Target, a scramblase from Thermomonosporaceae: MRGAAPRAAPFVRPPSGGPSRRTRAGGGASPVPRAAVVLPSFGRMTDLFNSPVLRIDQPRGAPAARSRYKVSDGRGRLLAAAEERDVSLLRQAVRTALGGSDGRRIVHVEDARGVPLLIVDKENKRRTRVNTAEGVHIGSVQNRERYDYALLDAAERPIGHLDGSRFGRKFPVLDVHGNHVAQLDKKWKGAATEALTTADRYSLEIFRPLADPLRVLVVAAPLAIDLMLYESKDWPIE

Starting design, a 72-residue minibinder: MYYYFELYKDPAAREFGRLFGEAVRSGFAPRARRRARRAHRRFIRSLEEGLREGEIDEEMLADARRLRELLE

Predicted structure:
Amino acid sequence: MRGAAPRAAPFVRPPSGGPSRRTRAGGGASPVPRAAVVLPSFGRMTDLFNSPVLRIDQPRGAPAARSRYKVSDGRGRLLAAAEERDVSLLRQAVRTALGGSDGRRIVHVEDARGVPLLIVDKENKRRTRVNTAEGVHIGSVQNRERYDYALLDAAERPIGHLDGSRFGRKFPVLDVHGNHVAQLDKKWKGAATEALTTADRYSLEIFRPLADPLRVLVVAAPLAIDLMLYESKDWPIE
Amino acid sequence: MYYYFELYKDPAAREFGRLFGEAVRSGFAPRARRRARRAHRRFIRSLEEGLREGEIDEEMLADARRLRELLE
């Protein structure tokens, strides 16, 4: 993902064809490799993106200091793992002292065998970019208001959203026509008397096959939302 | 936990989260505790409504109710 600088707007994409291709790519799609915005055709990726039920958990540890997730199907079979890389011990200590406050977090998603699938790049408390493992931009998850998240394609067009419920436990996923195409739920695992913000378990159910990039963004949404919620808090808790 | 409440869309949850935070910061001073108790009652009624509507589960309501022990 990060061949581009953190301030990669505007994007500079190297041309991969001859000079005559500029007239074809002036505003339209291109057959060059960067125009292949869909996920690579990996057999290993089909399970994560074709499973109708996903469960997203954080393993034990210091989630404020470094983000880690496991993604399983409805039967508990591991489909993917997601983790920040190259987080220095100093940065982890600072985050722990600040309770996991705002900061960029880049989470690499791999299948159960360690093959790279996605890069989930939480840039700030309002925006998370979703890219292929090779760094090609797929779309983004953008926090508009409390528990309200827009799903945007690579051209920043709205293609869906999540409208979180009154108590932040239910997030229906709606397409641009208002159809309820998936449901993201947070299961309460906290202990109120300990004032803990514990790692909630997310359950995602996808009701119908979805076209890319919406399919990918919906699968990535629990990670994006969790990252942005953690970094949106001004509290001195983990 | 009370930090989650400040993020909620529900106004009773936000008000309780704010006042509970003030109570904690004051070492549970009597006035802060009393204000948080009143907000807690409204928040619990709101959560009971949410449970009936399928918005939360029993465990969340039970945990929220236990916070009253800190406010008595």
């Amino acid at each position: 993902m990060r061949g581009a600088a953190p301030r990669a707007a505007p994007f500079v994409r190297p041309p991969s064809g001859g000079p005559s291709r500029r007239t074809r790519a002036g505003g339209g799609a291109s057959p060059v490799p960067r125009a292949a915005v869909v996920l690579p055709s990996f057999g290993r990726m089909t399970d994560l993106f074709n499973s109708p039920v996903l469960r997203i958990d954080q393993p034990r540890g210091a989630p404020a200091a470094r983000s880690r997730y496991k993604v399983s199907d409805g039967r508990g079979r591991l489909l993917a793992a997601a983790e920040e890389r190259d987080v220095s011990l100093l940065r982890q200590a600072v985050r722990t002292a600040l309770g996991g406050s705002d900061g960029r977090r880049i989470v690499h998603v791999e299948d159960a065998r360690g093959v790279p699938l996605l890069i989930v790049d939480k840039e700030n408390k309002r925006r998370t970019r979703v890219n292929t493992a090779e760094g090609v931009h797929i779309g983004s998850v953008q926090n508009r208001e409390r528990y309200d998240y827009a799903l945007l394609d690579a051209a920043e067009r709205p293609i869906g959203h999540l409208d979180g419920s009154r108590f932040g436990r239910k997030f229906p996923v709606l397409d641009v026509h208002g159809n309820h195409v998936a449901q993201l739920d947070k299961k309460w695992k906290g202990a109120a008397t300990e004032a803990l913000t514990t790692a909630d378990r997310y359950s995602l159910e996808i009701f119908r096959p979805l076209a890319d990039p919406l399919r990918v963004l919906v699968v990535a949404a629990p990670l994006a939302i969790d990252l942005m919620l953690y970094e949106s808090k001004d509290w001195p808790i983990e | 936990m009370y930090y989650y409440f400040e993020l909620y869309k529900d106004p009773a949850a936000r008000e309780f989260g704010r006042l509970f935070g003030e109570a904690v910061r004051s070492g549970f001073a009597p006035r802060a505790r009393r204000r948080a108790r009143r907000a807690h009652r409204r928040f619990i009624r709101s959560l009971e409504e949410g449970l009936r509507e399928g918005e939360i589960d029993e465990e969340m309501l039970a945990d929220a109710r236990r916070l009253r022990e800190l406010l008595e």

The target site is mostly loops, spanning E145 to Y147, S165 to K170, K186 to T197 and S232 to E238. Below, residues numbered up to 72 are the binder's, and higher numbers are the target's. All structures, and all judgments of how a change affects binding, are computed rather than measured.

## Mutant 1: S46V

Q: The starting design has no reliable placement on the target, so S46 in helix 2 has no assignable contacts. What does S46V do?

A: It is disfavored by the calculation and dropped. The binder remains unplaced, so contacts offer no explanation.

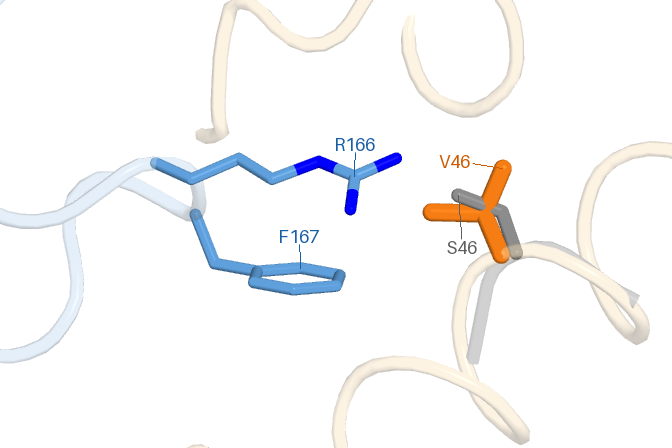
S46V near target R166 and F167, with the old side chain gray, the new one orange and target residues blue. Each close-up shows one of several predicted models, with close polar atoms joined by dashes; the text goes by what most predictions agree on, which may be fewer bonds.

## Mutant 2: E6Y and R14W

Q: Loop residue E6 and helix 1 residue R14 likewise have no known partners. How do E6Y and R14W fare together?

A: The pair is inferior by the score. There is still no dependable binding mode, and neither change can be blamed individually.

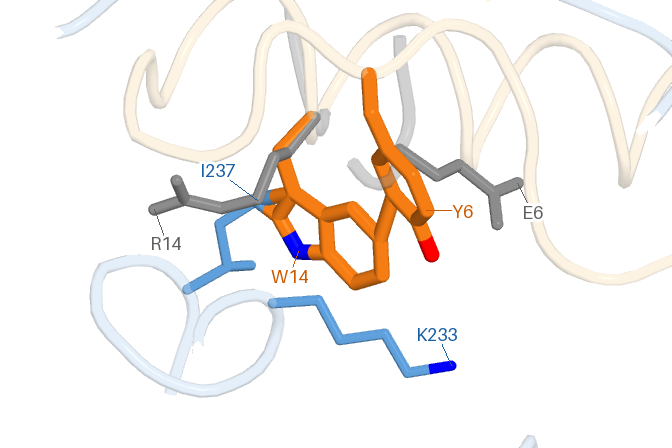
E6Y and R14W with target K233 and I237.

## Mutant 3: A64Y

Q: A64 lies in helix 3, also without defined contacts. What follows from A64Y?

A: It is expected to enhance affinity greatly and is carried forward. The binder now docks convincingly, with Y64 against target W188 and W235. The aromatic ring probably gives these tryptophans a surface that alanine's methyl group cannot.

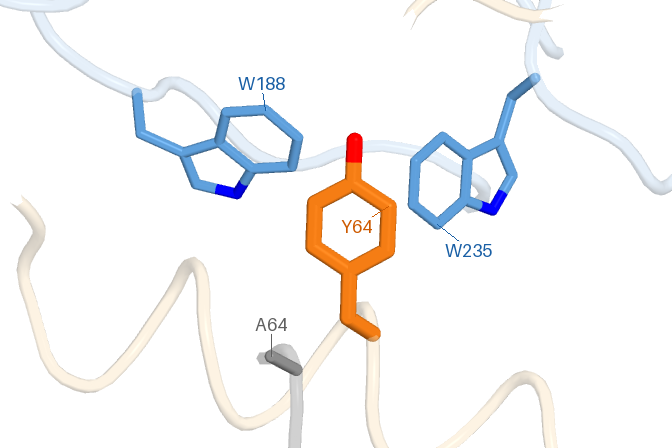
A64Y with target W188 and W235.

## Mutant 4: E49L

Q: In the best design so far, E49 in helix 2 forms a salt bridge with target R166. What is the effect of E49L?

A: The change is computed to be unfavorable, so E49 stays. Leucine only grazes R166, and in this sequence the lost charge pairing is the likely cost.

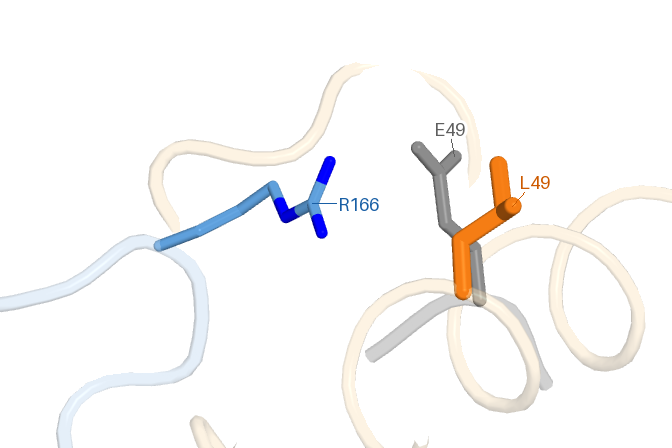
E49L beside target R166.

## Mutant 5: L47R

Q: L47 in helix 2 rests against target F167. What happens with L47R?

A: It is predicted to be very harmful and is discarded. The binder can no longer be placed reliably, perhaps because a charged side chain disrupts the nonpolar contact with the phenyl ring.

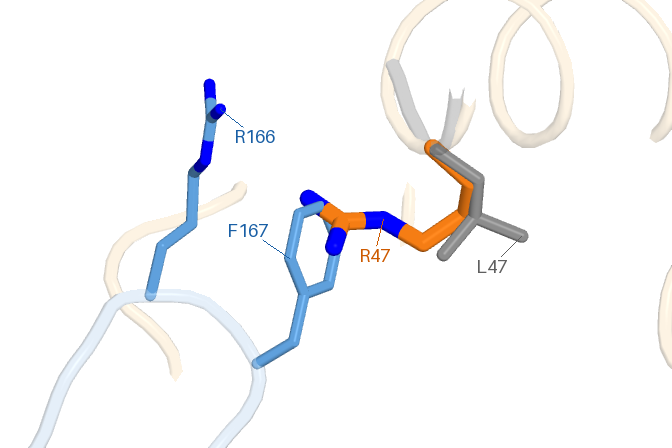
L47R with target R166 and F167.

## Mutant 6: E49D

Q: E49D shortens the acid that pairs with target R166. Does the length matter?

A: The change is predicted to be harmless but offers no clear gain, and it is not kept. D49 retains the salt bridge, while binder E55 gains contact with R166. Either acid apparently reaches the flexible arginine.

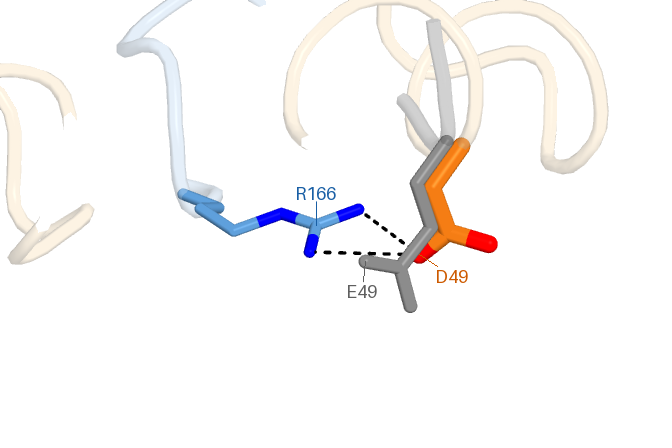
E49D beside target R166.

## Mutant 7: E49I

Q: E49I replaces the same partner of target R166 with a branched hydrocarbon. How does it compare?

A: It is expected to reduce affinity and is set aside. I49 hardly reaches R166, binder Y3 leaves target P236, and binder D63 loses its hydrogen bond to the backbone of target A191. Removing this acid with no accompanying change again seems costly.

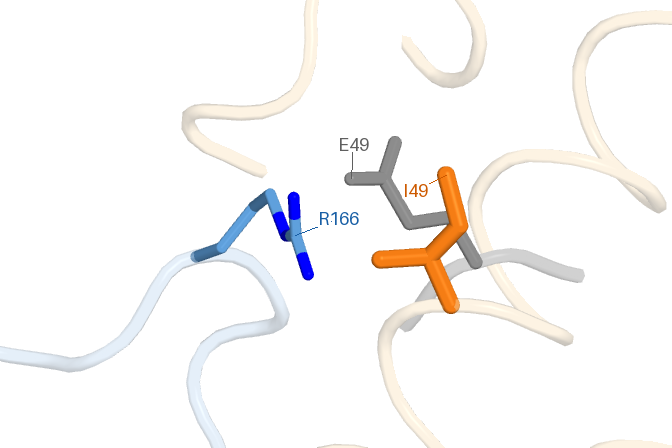
E49I beside target R166.

## Mutant 8: L70R

Q: L70 in helix 3 makes no consistent contact with the target. What does L70R do?

A: The calculation favors it, and it joins A64Y in the best design so far. R70 has no lasting target partner either, so contacts do not explain the gain. Arginine may simply suit a position outside the interface better than leucine.

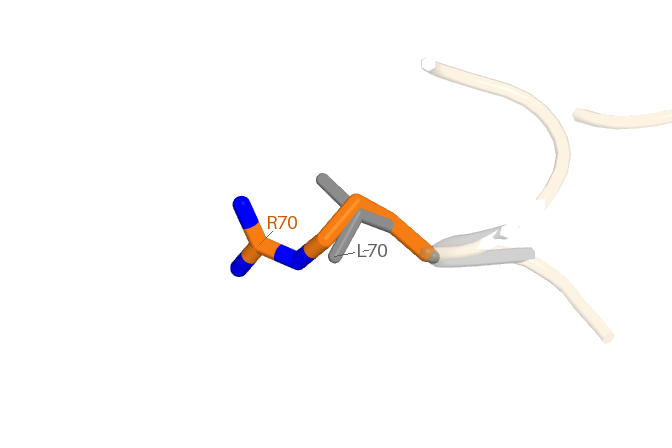
L70R, with no target residue close enough to draw.

## Mutant 9: E49L

Q: With R70 in place, E49 still pairs with target R166. How does E49L fare now?

A: It is strongly disfavored by the calculation and is not adopted. L49 scarcely meets R166, and the binder shifts, bringing M1 against target A192, T193 and E194. Binder Y4 loses its hydrogen bond to K186, Y8 its contact with Y147, and K9 its salt bridge with D163. The missing charge pair at position 49 may contribute, but the size of the drop is unexplained.

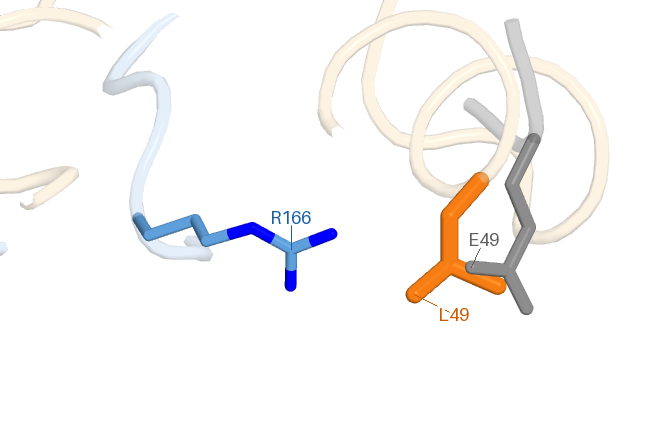
E49L with target R166.

## Mutant 10: M1E

Q: In the best design so far, M1 begins the N-terminal loop and has no regular target partner. What comes of M1E?

A: This mutant is far inferior by the score, so M1 remains. The binder repositions, with backbone hydrogen bonds from E1 to target I237 and from Y2 to T193. E6 pairs with R169, and K9 hydrogen-bonds to N143. However, Y4 lets go of K186, and Y8 leaves both Y147 and F167. The new polar contacts may not repay the lost aromatic packing.

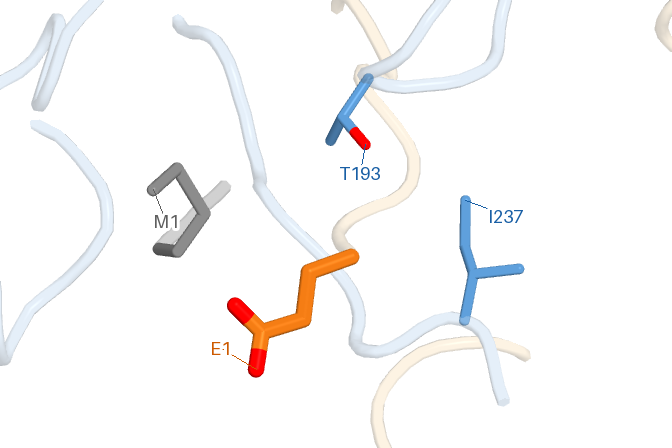
M1E with target T193 and I237.

## Mutant 11: L47A

Q: L47A trims the side chain lying against target F167. What is the result?

A: A large reduction in affinity is expected, and leucine is retained. A47 still touches F167, but binder D63 loses its packing against A191, and Y4 its bond to K186. Taken with L47R, this suggests that position 47 needs both bulk and nonpolar character.

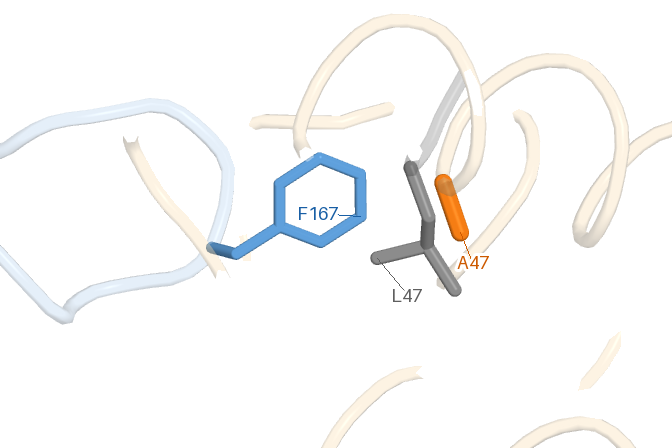
L47A beside target F167.

## Mutant 12: L7K and K9A

Q: In the N-terminal loop, the backbone of L7 hydrogen-bonds to target R146. K9 lies against R146, Y147, G164 and R166, pairs with D163, and hydrogen-bonds to the backbones of G164 and R166. What do L7K and K9A do together?

A: They are computed to be highly unfavorable, and neither is kept. K7 contacts target Y147 and L229, while A9 keeps only its backbone bond and packing with R166. Y3 gains D234 and Y4 loses K186. Removing the long, well-connected K9 side chain is a plausible cause, but the two effects cannot be separated.

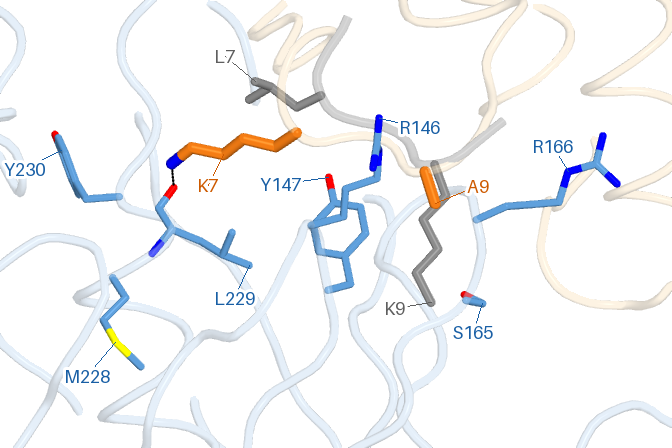
L7K and K9A amid target residues including R146, Y147, R166 and L229.

## Mutant 13: E49D

Q: How does E49D, at the salt bridge with target R166, fare in the design carrying R70?

A: It is computed to be about neutral, leaving the best design so far unchanged. The salt bridge survives, which probably explains the tolerance. M1 gains contact with target S232 and D234, and Y3 with D234. Y4 loses its bond to K186, suggesting that this bond is dispensable.

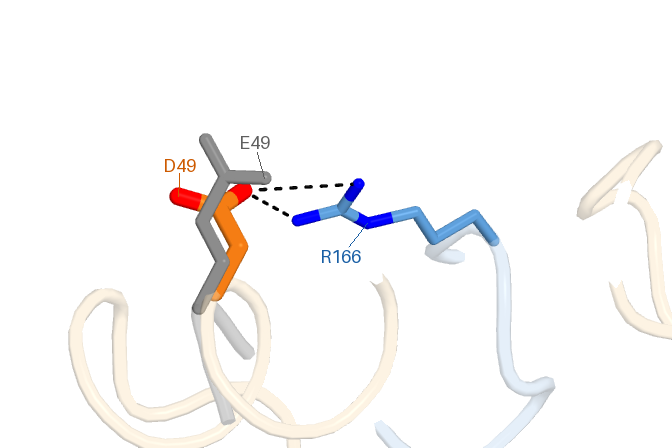
E49D with target R166.

## Mutant 14: E49L and E53R

Q: E49 and E53 in helix 2 both form salt bridges with target R166. What happens when E49L is combined with E53R?

A: The combination is predicted to be helpful, and both changes are carried forward. L49 only brushes R166, and R53 puts a positive charge near it. The binder shifts as in mutant 9, with the same gains at M1 and losses at Y4, Y8 and K9.

Mutant 9 differs only at position 53, so E53R makes the difference when L49 is present, although it is untested alone. The contacts do not explain why, since neighboring arginines would ordinarily repel.

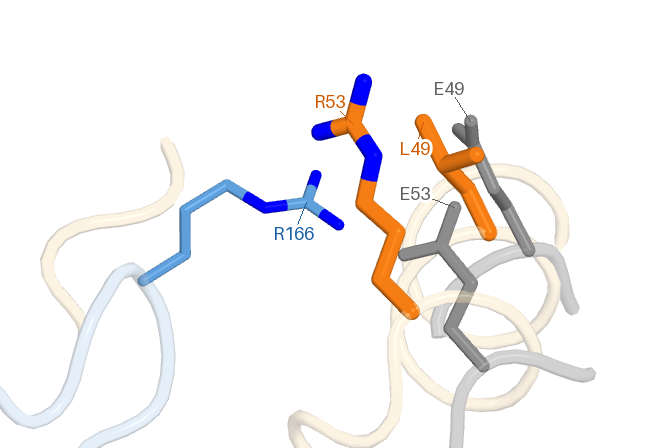
E49L and E53R with target R166.

## Mutant 15: E55K

Q: E55, in the loop after helix 2, touches and hydrogen-bonds to target S165 and forms a salt bridge with R166. What does E55K do?

A: The calculation strongly disfavors it, and E55 stays. No reliable binding mode remains. Lysine probably turns attraction to R166 into repulsion, in a region that already holds binder R53.

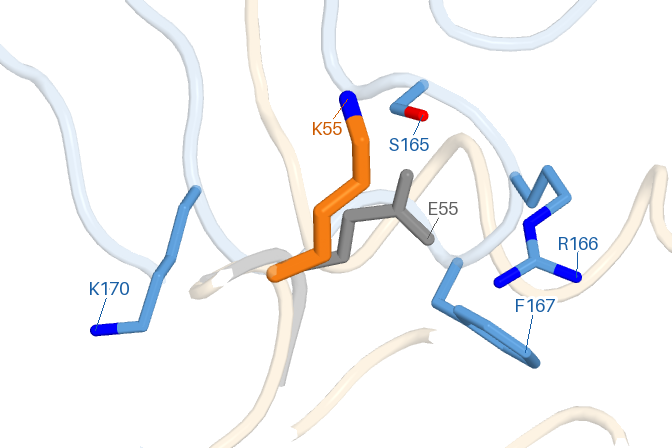
E55K with target S165, R166, F167 and K170.

## Mutant 16: Y2H and M60Q

Q: Loop residue Y2 shares a backbone hydrogen bond with target T193 and lies against E194, A195, L196, P236 and E238. M60 in helix 3 contacts F167, R169 and W188. How do Y2H and M60Q fare together?

A: They are expected to reduce affinity sharply and are rejected. H2 has no persistent target contact. Q60 hydrogen-bonds to R169 and still touches it and W188, but not F167. The binder moves: M1 leaves A192, T193 and E194, the E6 backbone bonds to R146, and L7 and Y8 meet Y147. Lost nonpolar packing is a likely cause, though either change could be responsible.

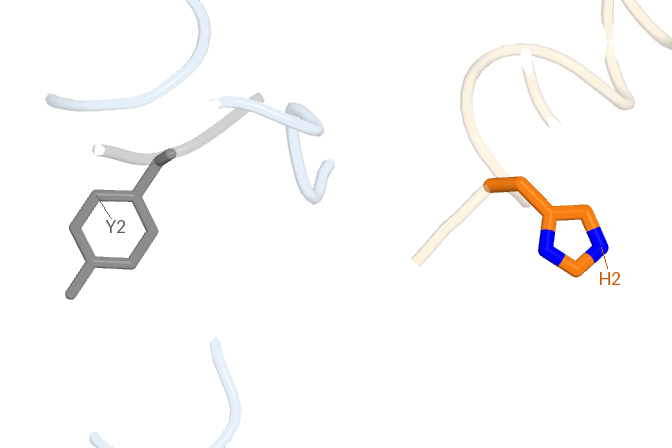
Y2H, with no target residue close enough to draw.

## What this target wants

The best design overall is mutant 14, which carries E49L, E53R, A64Y and L70R. It is far superior to the start by the score, and its interface is modelled with confidence.

Final sequence: MYYYFELYKDPAAREFGRLFGEAVRSGFAPRARRRARRAHRRFIRSLELGLRRGEIDEEMLADYRRLRERLE

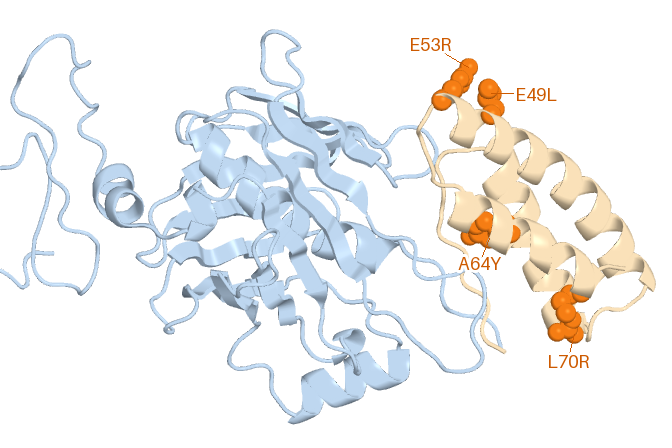
The final complex, with the target pale blue, the binder pale orange and side chains that differ from the start as orange spheres.

The predictions favor substantial nonpolar side chains against the target's aromatic residues: tyrosine at 64 beside W188, and leucine at 47 against F167. M60 spans both of those target residues, and the N-terminal loop adds packing and backbone hydrogen bonds, notably through aromatic Y2 and long, basic K9. These three look worth preserving, though each is tested only in a paired change.

Around target R166, the predictions favor keeping an acid at 55. At 49, either acid is preferred while E53 is present, yet L49 with R53 does better still, so these positions are best judged together. Away from the interface, arginine is favored over leucine at 70.

The predictions argue against shrinking L47 or making it basic, reversing the charge at 55, placing glutamate at 1, or making 49 hydrophobic on its own.